Designing a nanobody against a Comamonadaceae 2Fe-2S ferredoxin

The surface this nanobody covered on its target, a 2Fe-2S ferredoxin from Comamonadaceae, ran from exposed strands across a helix end and nearby loops, mixing aromatic rings with acidic side chains. Every structure and outcome described here was computed, and none was measured.

Target sequence: MSTHVSTQAEAIQCEADGFEFEAVPGRTLMQALKDTGFDIEASCEGCLVCATCHVVLAPEWYERLGPPAADEQALLDCLAVTSPTSRLSCQIVLASEMHGLSVEIPR

Starting nanobody: QVQLVESGGGLVQAGGSLRLSCAASGITSRLSAMAWYRQDPGKQRALVARILSSGRTDYDDSVKGRFTISRDNAKNTVHLQMNSLKPEDTAVYYCNAEDPKDRENYWGQGTQVTVSS

Predicted starting complex, target first:
């Protein structure tokens, strides 16, 4: 029954590699992926000294969220393989307007 | 290895009910989603009902109000309660599970549901 829209105001729907999950705004995408059980490495736990939380955003989401800041870009540049829409998931703080966020987790 | 075993299929009269069950074994992580798909001869498998670990459900329009999916996360089981069955519900039903750890979809062997008029 969908008449209780207000009961879902805090959670948003996301997907990674086509696998849907729910996430709470205010957390990073990295944390939401780990909490769901995705095998995403986060060696520095978001301290921006590694790029192990690398994700590839769907193009529309990259346009909406924008490119990485300089220090994030520098880490991404150290990766052997990236995409034009690569981001570090630890640098993406989830917000309610991100309902439908779609990413791929590189292997 | 994750293995999915379906049960509960069979022959039933139109208007009757069946309850499909699926048990997942070999799980080392939480499954993000479990689902039931159906396959008609010569066609691709089609989603019937899906349930996320959060409890959120999605149903094909043709079964809304008649079928209910539920899951027991502690036992890694998923059920499909099929009420008000129609002859067009006749198909092989497959259990599906999504494991976010290896990003794989796992499938059962299928169970036949036959609804006679």
């Amino acid at each position: 029954m969908s008449t209780h829209v207000s009961t879902q105001a805090e959670a948003i729907q996301c997907e990674a590699d086509g696998f849907e999950f729910e996430a709470v705004p205010g957390r990073t995408l990295m944390q939401a992926l780990k909490d769901t059980g995705f095998d995403i490495e986060a060696s520095c736990e978001g301290c921006l000294v590694c790029a192990t939380c690398h994700v590839v955003l769907a193009p529309e989401w990259y346009e909406r969220l924008g490119p990485p800041a300089a220090d994030e870009q520098a880490l991404l540049d150290c990766l052997a393989v990236t995409s034009p829409t690569s981001r570090l998931s630890c640098q993406i703080v989830l917000a309610s307007e991100m309902h439908g966020l779609s990413v791929e987790i590189p292997r | 290895q994750v293995q999915l075993v379906e049960s509960g299929g069979g022959l039933v009269q139109a208007g009757g009910s069946l309850r499909l069950s699926c048990a997942a074994s070999g799980i080392t992580s939480r499954l993000s989603a479990m689902a039931w798909y159906r396959q008609d001869p010569g066609k691709q498998r089609a989603l019937v009902a899906r349930i996320l670990s959060s409890g959120r459900t999605d149903y094909d329009d043709s079964v809304k109000g008649r079928f209910t999916i539920s899951r027991d996360n502690a036992k890694n089981t998923v059920h499909l309660q099929m009420n008000s069955l129609k002859p067009e519900d006749t198909a092989v039903y497959y259990c599906n599970a999504e494991d976010p750890k290896d990003r794989e979809n796992y499938w059962g062997q299928g169970t036949q549901v036959t609804v006679s008029s």

Numbering is sequential along each chain and follows no antibody scheme. Initially, the binder's CDR2 faced the target's Gln13, Glu20 and Glu22, while CDR3 lay across Phe19, Gly37 and Phe38 and reached Asp17 and the C-terminal tail. Each round altered the baseline, meaning the best design so far.

Round 1. L52H/R103V was predicted to perform worse than the baseline. The binder's Leu52 had rested against target Glu20. Its Arg103 had lain along target Phe19 and Phe38, formed a salt bridge with Asp17 and hydrogen-bonded to the Ile105 backbone. Valine can make neither polar interaction, but the variant could not be placed reliably, and His52 may have shared the blame.

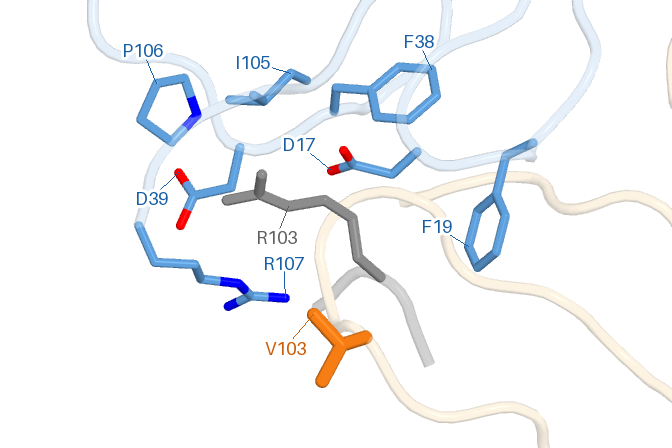
R103V laid onto the earlier pose, with the old side chain gray, the new one orange, and target residues including Asp17, Phe19 and Phe38 blue. Each close-up shows one of several predicted models, with close polar atoms joined by dashes; the description keeps to bonds found in a majority of the models.

Round 2. The model indicated that P100I weakened the interface. The binder's Pro100 had sat against target Gly37 and Phe38, and with isoleucine no convincing binding mode emerged. Since both residues are nonpolar, proline's compact ring or its restraint on the CDR3 backbone probably mattered.

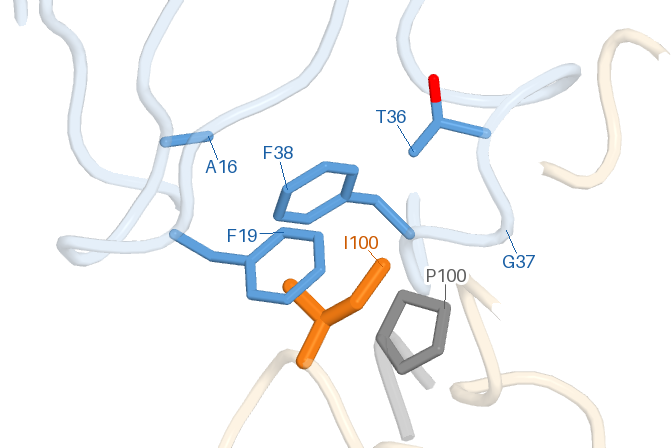
P100I beside target Phe19, Gly37 and Phe38.

Round 3. With K101W/R103Q, computed affinity worsened. The binder's Lys101 had made a backbone-to-backbone hydrogen bond with target Gly37, which a bulky tryptophan might disturb. Glutamine at 103 lacked the charge to pair with target Asp17. The complex became uncertain, and either substitution could have been responsible.

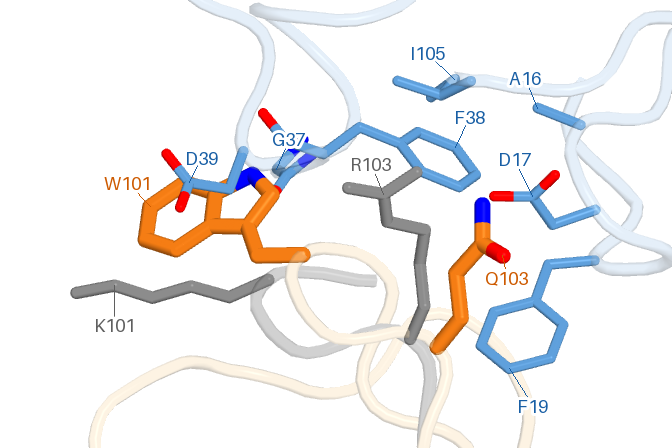
K101W/R103Q laid onto the earlier pose, near target Asp17, Gly37 and Phe38.

Round 4. S32P/E104T looked likely to compromise binding. The binder's Ser32, in CDR1, had only grazed target Phe19, Glu20 and Thr36, and its Glu104 had brushed Phe19. Such light contacts did not explain why the pose became unreliable, though proline may have distorted CDR1.

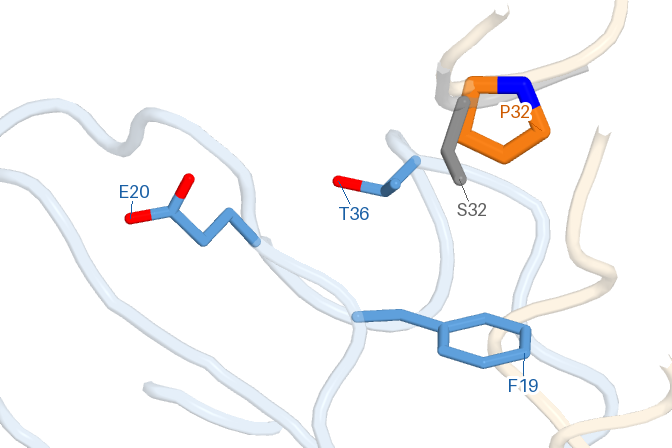
S32P laid onto the earlier pose, near target Phe19, Glu20 and Thr36.

Round 5. For D99T, the expected result was an improvement in binding. The binder's Asp99 had skimmed target Phe19, and threonine made no lasting contact. Elsewhere, binder Arg30 gained contact with target Gly37, Lys101 met Asp39, and Pro100 traded Gly37 for Phe19. Binder Asp102 lost its backbone hydrogen bond with target Arg107, and Arg56 its packing against Gln13. The benefit seemed indirect, perhaps from resettling CDR3 or removing negative charge near an acidic surface. This became the baseline.

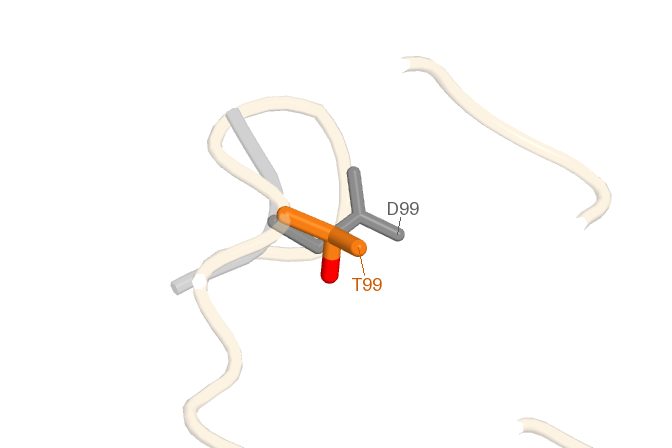
D99T, with no target residue close enough to be drawn.

Round 6. Predicted affinity fell sharply for R56Y/K101S. In the new baseline, binder Arg56 had hydrogen-bonded to target Gln13 and formed a salt bridge with Glu22, while Lys101 lay against Asp39. The variant had no dependable pose, plausibly because it removed positive charges facing target carboxylates.

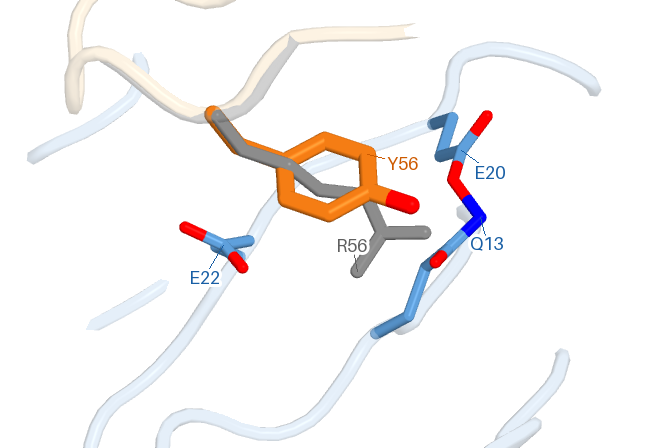
R56Y laid onto the earlier pose, near target Gln13, Glu20 and Glu22.

Round 7. S32Y fared worse than the baseline in the prediction. Where serine had just reached target Thr36, tyrosine pressed against Phe19, Phe21 and Thr36 and hydrogen-bonded to the Glu22 backbone. But the nanobody shifted. Although its Arg30 and Pro100 gained contacts around the target's helix end, Arg50 lost its salt bridge with target Glu20 and Ser54 its hydrogen bond with Glu22. The ring apparently won its contacts at CDR2's expense.

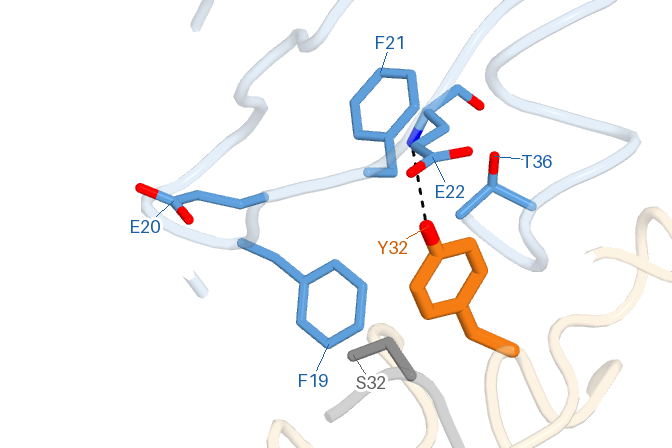
S32Y among target Phe19, Phe21, Glu22 and Thr36.

Round 8. In the model, E98V/K101Y weakened the interface severely. The binder's Glu98 had leaned on target Phe19, and Lys101 had engaged Gly37 and Asp39. Valine might have been too short to reach the ring, and tyrosine offered Asp39 no countercharge. Without a trustworthy complex, these effects could not be separated.

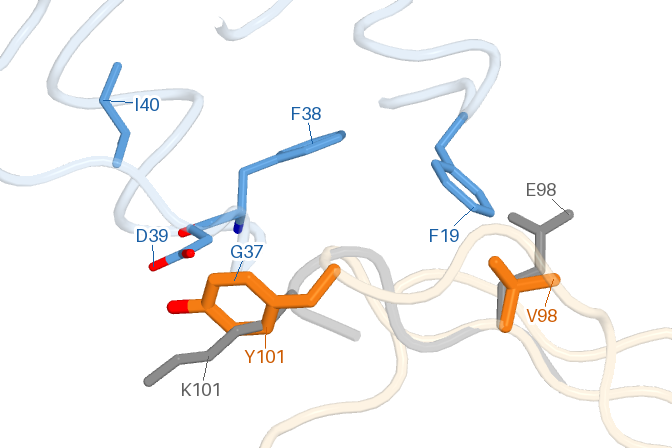
E98V/K101Y laid onto the earlier pose, near target Phe19, Gly37 and Asp39.

Round 9. S32D made computed affinity much worse. The binder's serine had scarcely met target Thr36, yet replacing it alone left the binding mode unresolved. A carboxylate would be costly to bury near target Phe19 and Phe38. Together with the tyrosine result, this suggested a site suited to a small, uncharged residue.

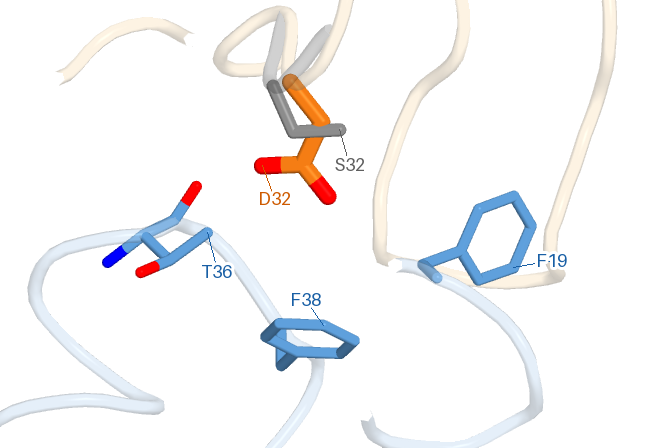
S32D laid onto the earlier pose, near target Phe19, Thr36 and Phe38.

Round 10. R30K/R50K was judged likely to improve binding. Like the arginines before them, binder Lys30 hydrogen-bonded to the backbone of target Asp35 and touched Gly37, and Lys50 formed a salt bridge with Glu20. Binder Arg56 lost its hydrogen bond with target Gln13. The contacts showed that lysine could do both jobs but did not explain the gain. Both substitutions joined the baseline.

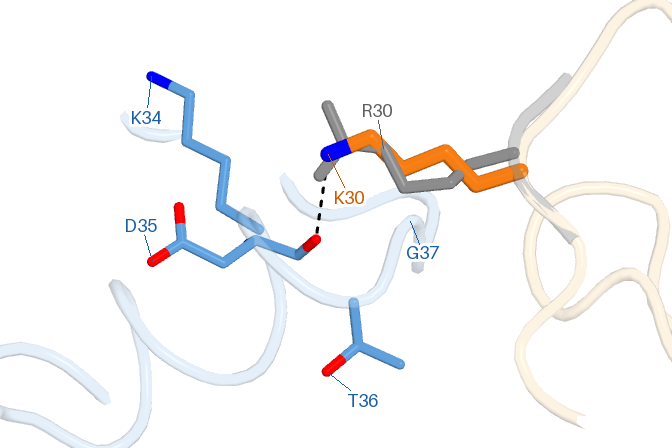
R30K beside target Lys34, Asp35, Thr36 and Gly37.

Round 11. R56Y/K101S, applied to the updated baseline, again brought a large predicted loss of binding. Binder Arg56 had still been paired with target Glu22, and Lys101 with Gly37 and Asp39. No credible pose was found, consistent with a need for positive charge at one or both positions.

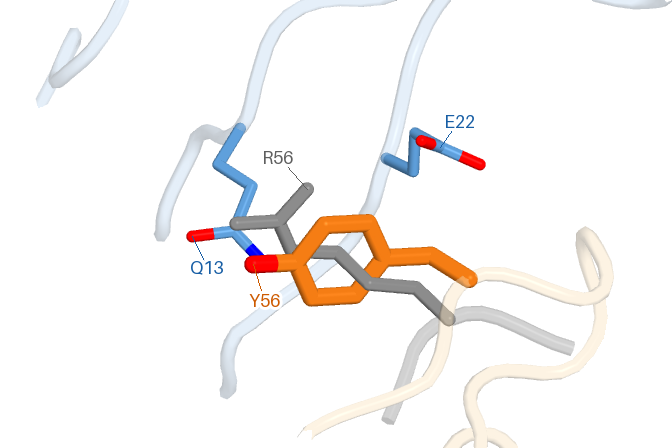
R56Y near target Gln13 and Glu22.

Round 12. For S32D/T99D, predicted affinity dropped steeply. Binder Ser32 had lightly touched target Phe19, Glu20 and Thr36, while Thr99 had no persistent partner. The variant could not be positioned with confidence. Aspartate had already been the poorer choice at each position separately, so added negative charge was a plausible cause.

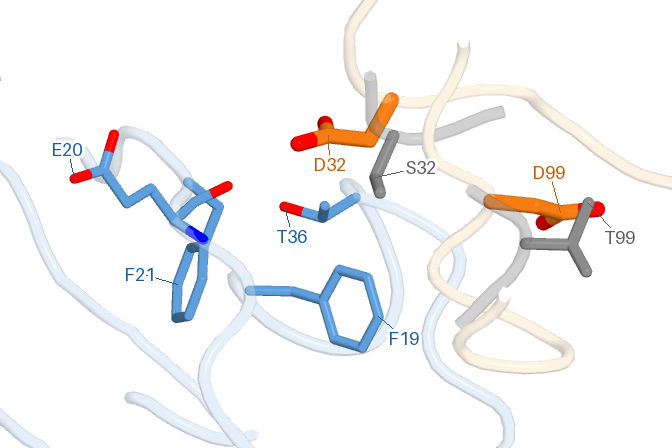
S32D/T99D near target Phe19, Glu20, Phe21 and Thr36.

Round 13. S32L/P100Y was computed to perform far worse than the baseline. The binder's Pro100 had nestled against target Phe19 and Phe38, with Ser32 at the margin of the same patch. Larger nonpolar groups might seem suited to those rings, but no well-defined complex resulted, perhaps because there was too little room.

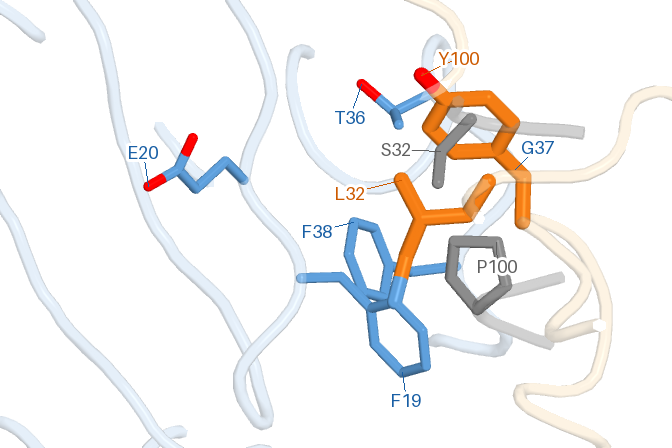
S32L/P100Y near target Phe19, Thr36 and Phe38.

Round 14. According to the model, E98R/N105L greatly weakened the interface. Binder Glu98 had rested on target Phe19, which binder Asn105 only brushed. The variant's placement was unreliable, and the contacts did not reveal why. Adding positive charge was evidently no guarantee of improvement, even on this acidic surface.

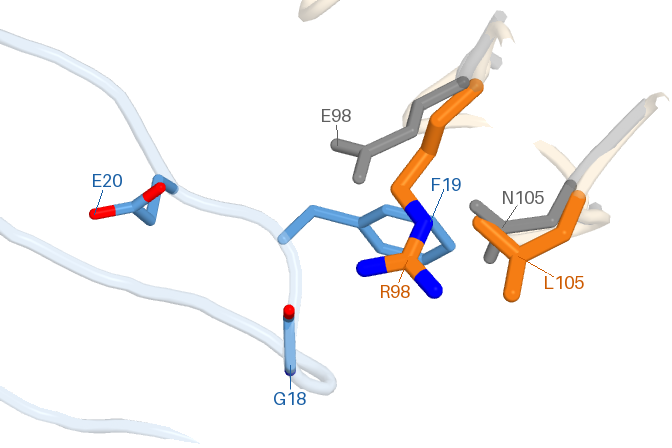
E98R/N105L laid onto the earlier pose, near target Gly18, Phe19 and Glu20.

Round 15. With K101T/R103V, expected affinity worsened greatly. Binder Lys101 had contacted target Gly37 and Asp39. Arg103 had bonded to target Asp17 and the Ile105 backbone, despite lying close to the like-charged Arg107. Short, neutral side chains probably could not stand in for these long cations, and no firm pose remained.

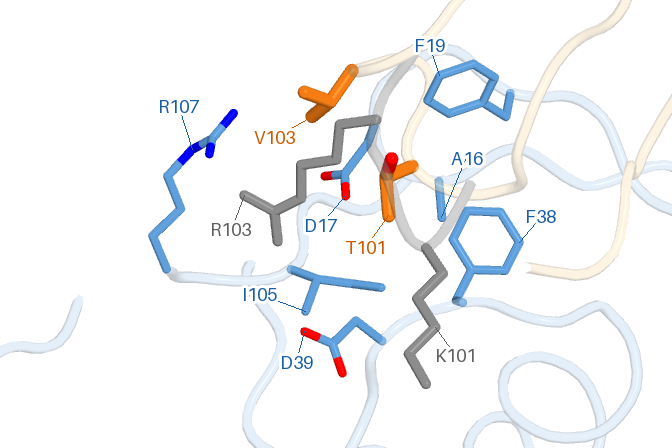
K101T/R103V laid onto the earlier pose, near target Asp17, Asp39, Ile105 and Arg107.

Round 16. R56K/P100N appeared likely to compromise binding severely. Lysine retained the charge with which binder Arg56 had met target Glu22, whereas asparagine put a polar amide where Pro100 had touched Phe19 and Phe38. The binding mode was left in doubt. Given round 2, losing proline was the stronger suspect.

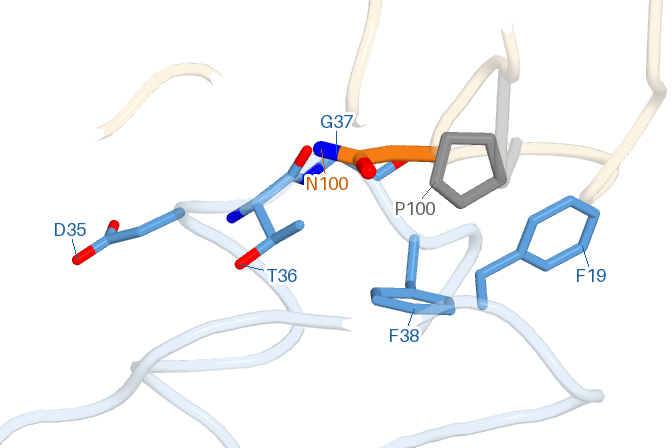
P100N laid onto the earlier pose, near target Phe19, Gly37 and Phe38.

Round 17. For R56K/T99S, the modelled result was improved binding. Binder Lys56 gave up arginine's salt bridge with target Glu22 but stayed against that residue, and it both touched and hydrogen-bonded to Gln13. Ser99 grazed target Phe19, where threonine had made no steady contact. Binder Leu52 regained contact with target Glu20, and Pro100 with Gly37. Neither substitution could be credited alone, but tolerance of Lys56 further implicated P100N in round 16. Both were kept.

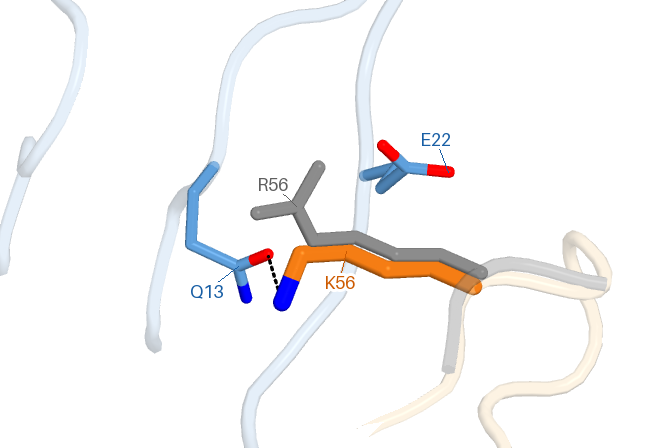
R56K beside target Gln13 and Glu22.

The round 17 design was the best overall, carrying R30K/R50K/R56K/D99S relative to the start. It was predicted to bind far better than the starting nanobody, although confidence in its interface was only moderate.

Final nanobody: QVQLVESGGGLVQAGGSLRLSCAASGITSKLSAMAWYRQDPGKQRALVAKILSSGKTDYDDSVKGRFTISRDNAKNTVHLQMNSLKPEDTAVYYCNAESPKDRENYWGQGTQVTVSS

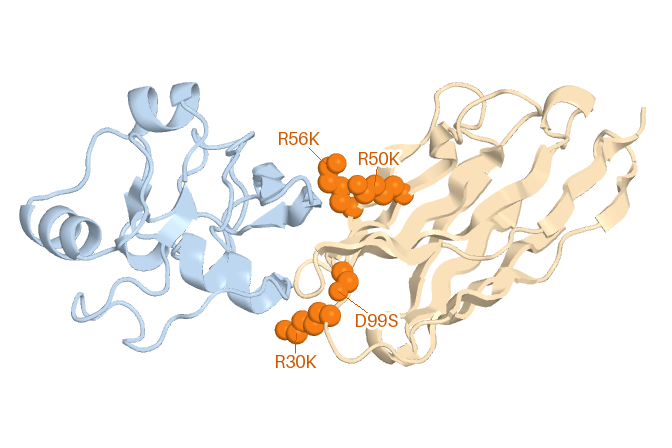
The whole final complex, with the target pale blue, the binder pale orange and side chains that differ from the start as orange spheres.

The predictions favored a compact nonpolar center ringed by long, positively charged side chains. At the center, binder Pro100 covered target Phe19, Gly37 and Phe38, with Glu98 also against Phe19. Around it, binder Lys30 met the target's Asp35 backbone, Lys50 met Glu20, Lys56 met Gln13 and Glu22, Lys101 met Gly37 and Asp39, and Arg103 met Asp17 and the Ile105 backbone. Binder Leu52 added packing against target Glu20 and Phe21, and Ser54 a hydrogen bond to Glu22.

Small, neutral side chains were preferred at binder positions 32 and 99. The models argued against aspartate at either, bulk at 32, and replacing Pro100. They also disfavored every variant that removed the charge at 56, 101 or 103 or replaced Glu98, though those substitutions were only tested in pairs.